Designing a nanobody against an arginine-rich face of a transposase

How does a protein get a grip on a surface crowded with arginines? Each carries a positive charge at the end of a long, flexible chain, and each is already well served by water. Our site mixes them with tyrosines and a few glutamates, on a mostly helical face of an IS116/IS110/IS902 family transposase from Actinomycetes.

Here is the target: MQLQDNHQQLRTLANHAAPGLQELPGIGPVAAAIIVCAYSQAGRIRSEAAFAALGGVAPIPASSGNTTRHRLSRAGDRQLNRAFDIIVRTRMISDPTTRTYVARRTAEGMTTRETRRCLKRYVCRSVFRHLQAAA

And here is the starting binder, a nanobody: QVQLVESGGGLVQPGGSLRLSCAASGSKYRLDDMGWYRQAPGEQRESVASMEVLESTRYADSVKGRFTISRDNAKNTVALQMNSLKPEDTAVYYCHASREDDDGEVDYWGQGTQVTVSS

This is the structural model for those sequences.
Amino acid sequence: MQLQDNHQQLRTLANHAAPGLQELPGIGPVAAAIIVCAYSQAGRIRSEAAFAALGGVAPIPASSGNTTRHRLSRAGDRQLNRAFDIIVRTRMISDPTTRTYVARRTAEGMTTRETRRCLKRYVCRSVFRHLQAAA
Amino acid sequence: QVQLVESGGGLVQPGGSLRLSCAASGSKYRLDDMGWYRQAPGEQRESVASMEVLESTRYADSVKGRFTISRDNAKNTVALQMNSLKPEDTAVYYCHASREDDDGEVDYWGQGTQVTVSS
């Protein structure tokens, strides 16, 4: 019956909520839907740093015993983080610009894991800008 | 130790042109992003134009069609061609560069160069 119908519905809804997001490399309907849902549920995200924290890609966690509210929002964080990870892995396979970046950072001495963390932050920044423009 | 050195600012009449240039020295690595910000007295610093490693070139709406950014990655230089200048373009223009490292973004700023558009 209609797995195709679900994807087309997600594509349509995600395009309405965040026009242009699916034009970014590696962002399909499922990832776009996860991103839009996490952004909408989080309320007013005012900065790239706040969105990075929501997606679990911020580089310097200041741990605190008072993290209960962040844990509740981080149910969405884990899906958002996975969406960023899928996007990065897709780009590393299929996006020439990303492959060139990875080659350069490897020649500079970075490990693949370190490079993936940098790429996740760039993806997060790019996604946030698109979400801000759509709002 | 990375240093960004701007040049090309000055006084120009409305409708005129200026070309800003910025050279990054002392970097062991190619900088990921390079661009220009500006700040008028009493205002917040704003992004004017940027060339980012994983993104299309970006311009502030107020300068689209008038300004053109370019860079030479081999020399770590960036330039801003500013045409059809207006009095509201008057500001100190700052060169900015950045790269992501494993523990976060590293940013570099130039000292700034004054652009004054006055009749």

All structures and binding effects here are model predictions, so experiments might tell a different story. Residues are numbered sequentially along each chain, without an antibody numbering scheme.

At the start, all three binding loops reach the target. In CDR1, D32 pairs with the target's R104 and R105. In CDR2, V53 and L54 rest against the target's Y101 and Y122. In CDR3, E100, D101 and D102 meet a cluster of target arginines. Each trial mutates the best binder so far, which we call the template.

We begin with Y to A at position 29, in CDR1. Against the template, this variant roughly ties on predicted affinity. The tyrosine lies against the target's E108, whereas alanine makes no lasting contact. The ring seems to contribute little, and the template stays.

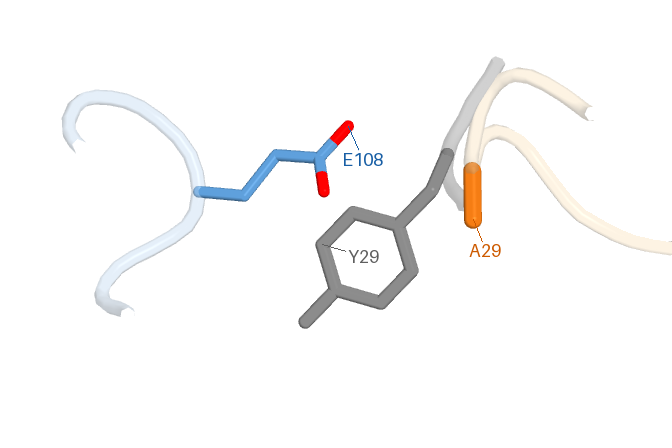
Y to A at position 29 beside target E108, with the old side chain in gray, the new in orange and the target in blue. Throughout, dashed lines are the polar contacts of just the one model drawn; a bond that most other predictions lack is treated as absent in the text.

Next come V to I at position 53, in CDR2, and G to P at position 104, in CDR3. From what the model says, the pair likely diminishes binding severely. V53 sits against the target's Y101 and Y122, and G104 grazes its P59 and R121, but the mutant cannot be reliably placed. Isoleucine might crowd the tyrosines, or proline might distort the loop. We cannot tell which, and keep neither.

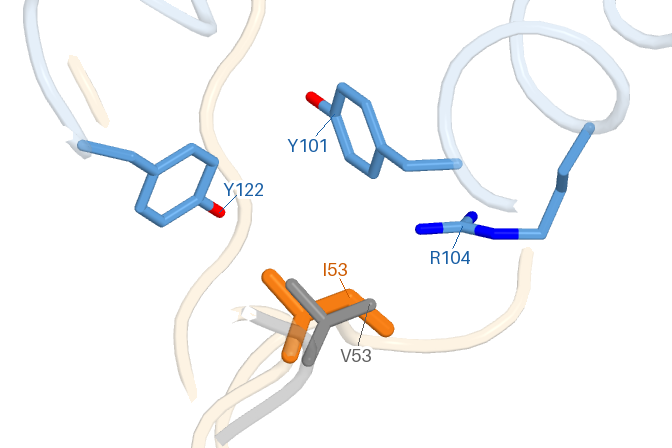
V to I at position 53, with target Y101, R104 and Y122.

Now take D to S at position 32 with E to Y at position 52, in CDR2. When these are modeled, the complex is greatly destabilized. Serine still touches the target's Y122, but gives up the hydrogen bond to it and the salt bridges to R104 and R105. Tyrosine replaces a salt bridge to the target's R129 with simple packing, and the whole binder shifts. Lost charge pairing is a plausible cause, though the trial does not separate the mutations. Both are dropped.

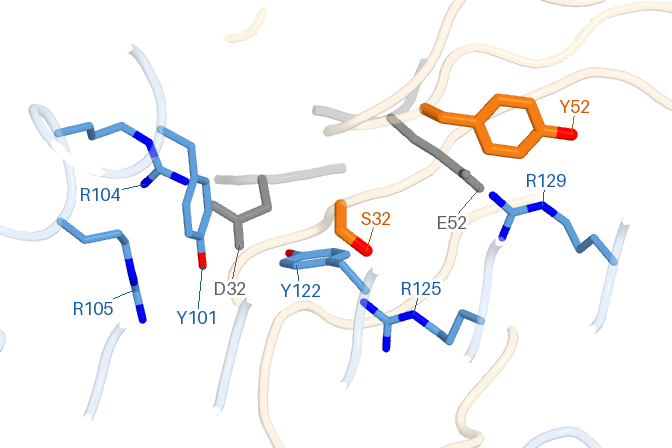
D to S at position 32 and E to Y at position 52, with target R104, R105, Y122 and R129.

Following D to E at position 101, the complex shows improved predicted binding. Either acid forms a salt bridge with the target's R105 and a backbone hydrogen bond with its R121. What changes is next door, where the binder's E100 now also leans on the target's R125. Perhaps the extra methylene lets the loop settle more comfortably. This becomes the template.

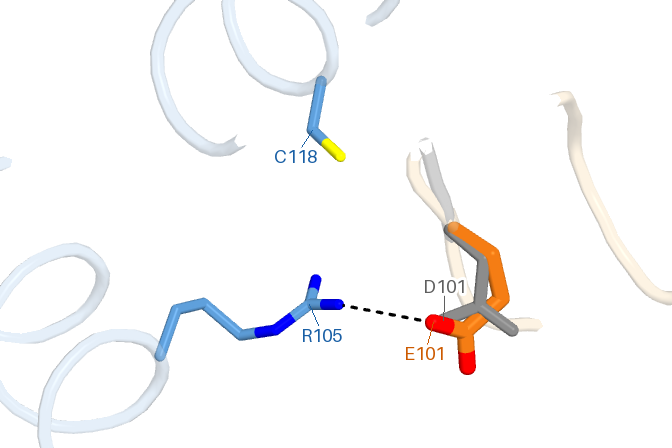
D to E at position 101, with target R105 and C118.

Then comes E to D at position 100. Against the template, this variant loses heavily on predicted affinity. The glutamate nestles among the target's C118, R121, Y122 and R125, pairing with both arginines, and has backbone hydrogen bonds to the target's R105 and Y122. With aspartate, the model finds no convincing arrangement. Since the charge is the same, the shorter reach is the likely problem. We keep the template.

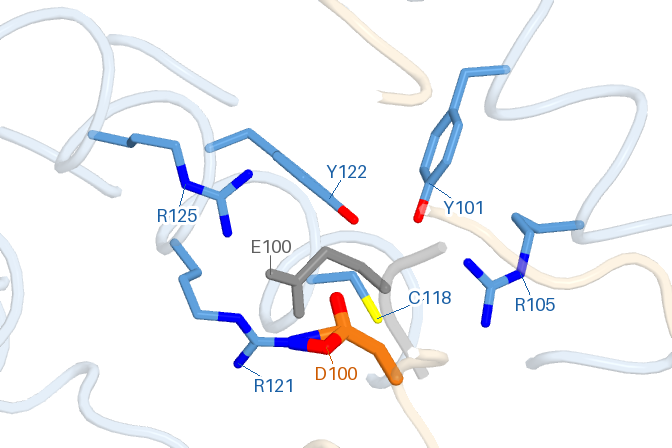
E to D at position 100, with target C118, R121, Y122 and R125.

From what the model says, Y to H at position 29 likely has no real effect on binding. Histidine meets the target's E108 much as tyrosine does. The binder's E100 loses its backbone hydrogen bond to the target's Y122, at no evident cost. Tyrosine stays.

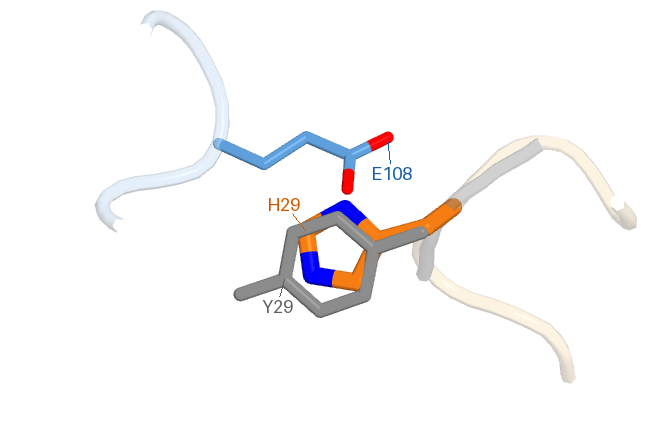
Y to H at position 29, with target E108.

When E to M at position 100 and D to S at position 103 are modeled together, the complex is stabilized. Methionine gives up the salt bridges but still fits against the target's C118, R121 and Y122. The target's R125 pairs instead with the binder's D33 and E52. Position 103 only brushes the target's P59 and R121, before and after. This suggests that position 100 needs length more than charge, although the serine may share the credit. Both mutations enter the template.

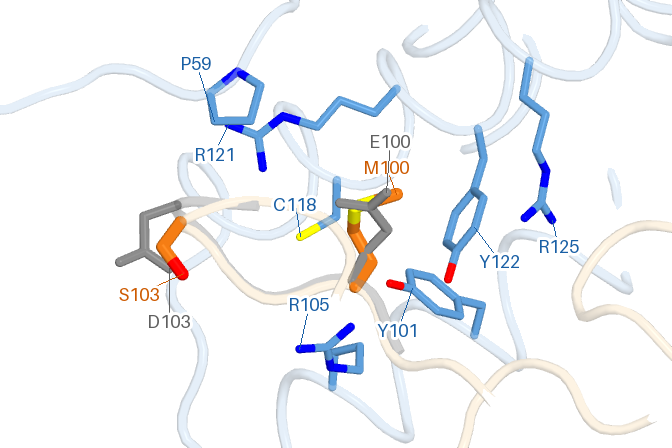
E to M at position 100 and D to S at position 103, with target P59, C118, R121, Y122 and R125.

Following L to R at position 54 and D to T at position 102, the complex shows sharply impaired predicted binding. Leucine lies against the target's T97, T98 and Y122. Arginine retains only T97, and pairs with the target's D95 while approaching its positive R91. Threonine still touches the target's E114, but loses the salt bridge to R117, and the backbone hydrogen bonds from binder positions 101 and 102 to the target's R121 disappear. Either mutation could be costly, and neither is kept.

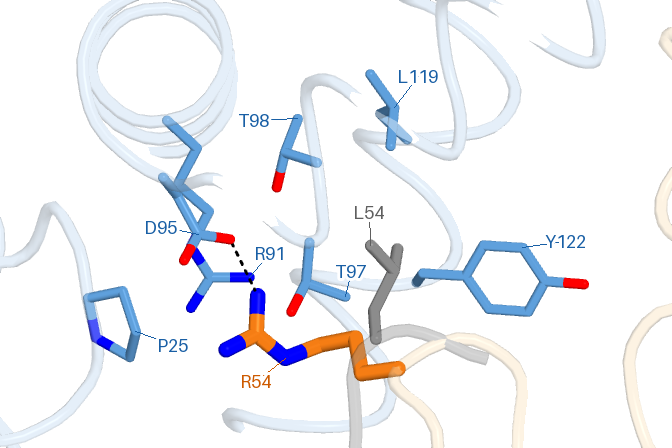
L to R at position 54, with target R91, D95, T97, T98 and Y122.

Now consider R to E at position 30, in CDR1, with D to R at position 102. Against the template, this variant about ties on predicted affinity. E30 turns a repulsion from the target's R104 into a salt bridge. R102 trades the target's R117 for E114 as its charge partner, and reaches G109 and M110. Meanwhile, the binder's E52 loses its bridge to target R125, and backbone bonding to target R121 goes. Gains and losses may cancel, and the template stands.

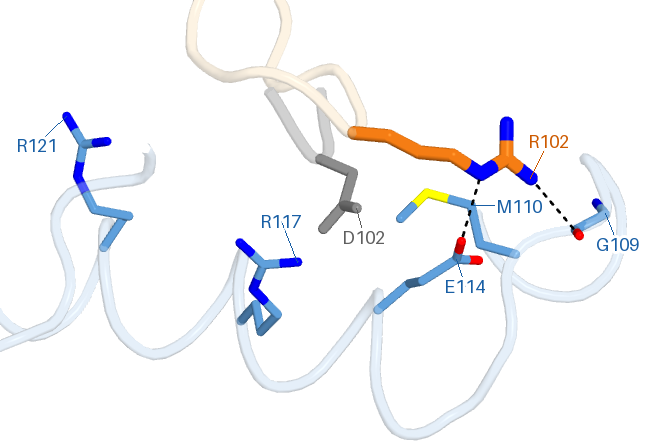
D to R at position 102, with target G109, M110, E114 and R117.

From what the model says, Y to H at position 29 with R to K at position 58 likely leaves binding about where it is. Histidine again touches the target's E108. In CDR2, lysine keeps a positive charge near the target's R129, just as arginine does. The chemistry hardly changes, and we carry neither forward.

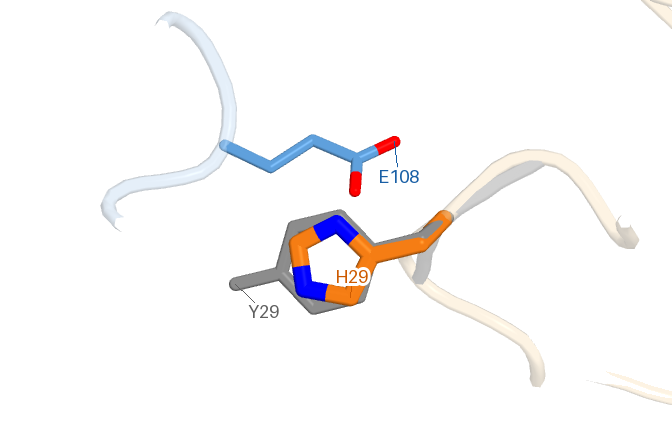
Y to H at position 29, shown beside target E108.

When E to Y at position 52 and G to V at position 104 are modeled, the complex's stability is essentially unaffected. Tyrosine forfeits the salt bridges to the target's R125 and R129, but the binder's E55 picks up R125, and valine settles against the target's P59. The template stays. Because this tyrosine is tolerated here, suspicion for the earlier large loss falls on removing D32, though the background differs and valine may be compensating.

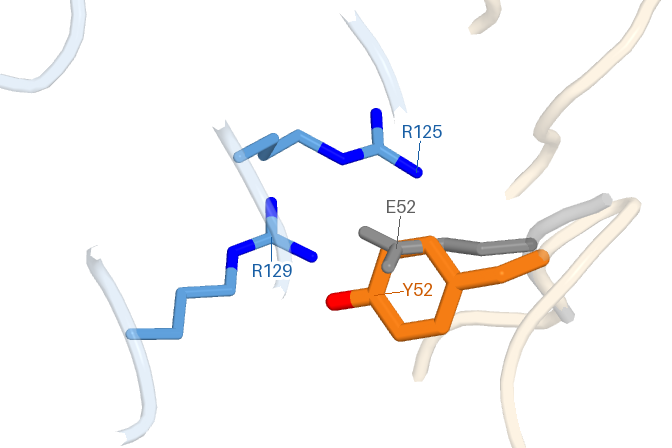
E to Y at position 52, with target R125 and R129.

Following S to G at position 56, in CDR2, and E to R at position 105, in CDR3, the complex shows improved predicted binding. The binder's E105 pairs with the target's R125 but sits near its negative E48. Arginine reverses this, pairing with E48 while sitting near R125. The binder's E55 also gains salt bridges to the target's R125 and R129. Position 56 makes no persistent contact either way, but glycine might help its neighbor turn toward those arginines, so either mutation could matter. Both join the template.

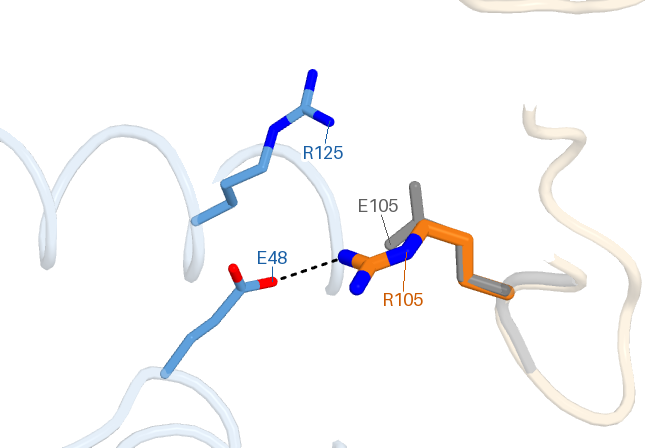
E to R at binder position 105, with target E48 and R125.

We turn to D to Y at position 102. Against the template, the variant is roughly level on predicted affinity. The salt bridge to the target's R117 goes, but the ring lies along the target's I60, E114 and R117, and the backbone hydrogen bond to R121 survives. Packing apparently substitutes for charge pairing. Aspartate stays.

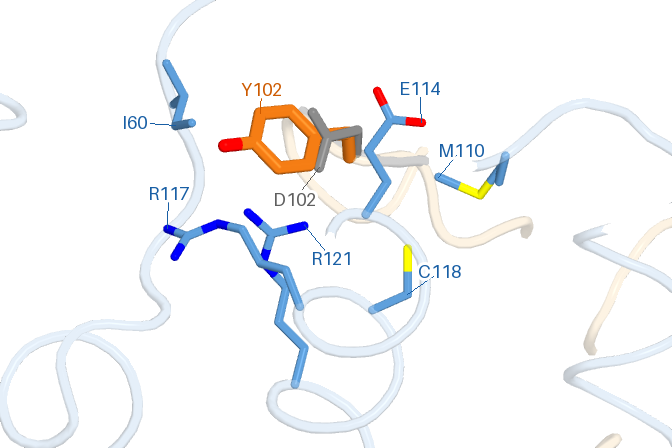
D to Y at position 102, with target I60, E114, R117 and R121.

From what the model says, R to P at position 58 with D to W at position 102 likely makes little difference to binding. Proline removes both the contact with the target's R129 and the repulsion from it. Tryptophan loses the bridge to the target's R117, but covers I60 and E114 and preserves the backbone bond to R121. These may be even trades, and the template is unchanged.

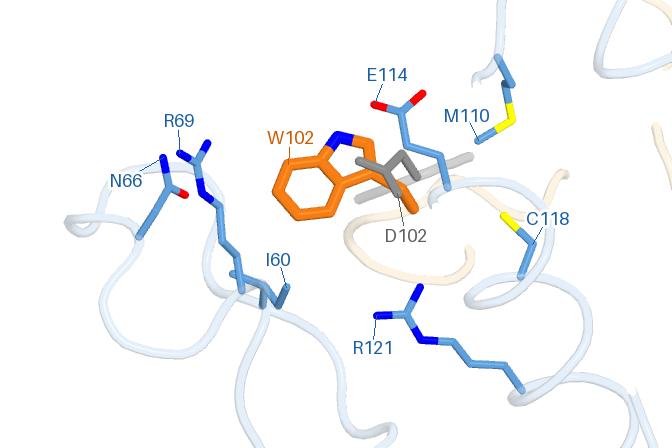
D to W at position 102, with target I60, E114 and R121.

When Y to K at position 29 is modeled, the complex is about as stable as before. You might expect lysine to pair with the target's E108, which the tyrosine touches, but it finds no regular partner. An exposed, flexible lysine may be just as content in water. We keep tyrosine.

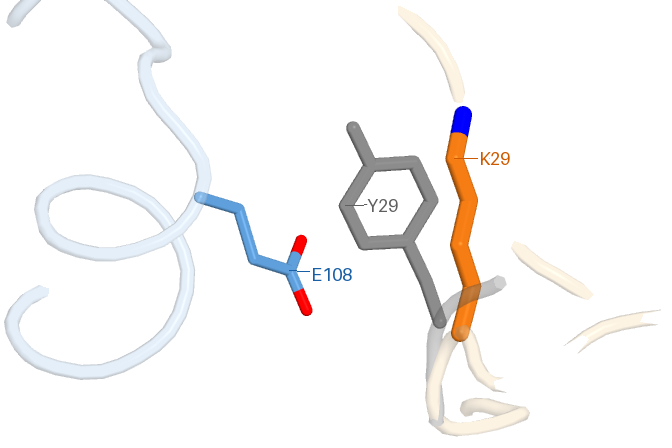
Y to K at position 29, with target E108.

The best design therefore carries S to G at position 56, E to M at 100, D to E at 101, D to S at 103 and E to R at 105. It is predicted to bind far better than the start, with a confidently modeled interface.

Here is its sequence: QVQLVESGGGLVQPGGSLRLSCAASGSKYRLDDMGWYRQAPGEQRESVASMEVLEGTRYADSVKGRFTISRDNAKNTVALQMNSLKPEDTAVYYCHASRMEDSGRVDYWGQGTQVTVSS

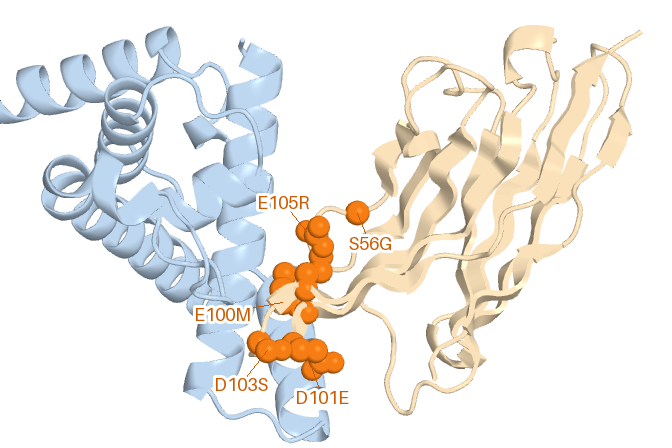
The whole final complex, with the target in pale blue, the binder in pale orange and side chains that differ from the start as orange spheres.

So what does this target want? The predictions favor acids facing its arginines: binder D32 at target R104 and R105, E101 at target R105, and D33, E52 and E55 around target R125 and R129. Among these charges, they favor nonpolar side chains around the target's Y122, supplied by V53, L54 and a long residue such as methionine at 100. They also favor arginine at binder position 105, facing the target's E48, though only tested alongside glycine at 56.

Binder positions 29 and 58 appear tolerant, and 102 accepts an acid or an aromatic ring. The clearest thing to avoid is shortening position 100 to aspartate. The predictions also warn against removing the acid at 32, putting arginine at 54 with threonine at 102, and combining isoleucine at 53 with proline at 104, although these warnings all rest on paired mutations.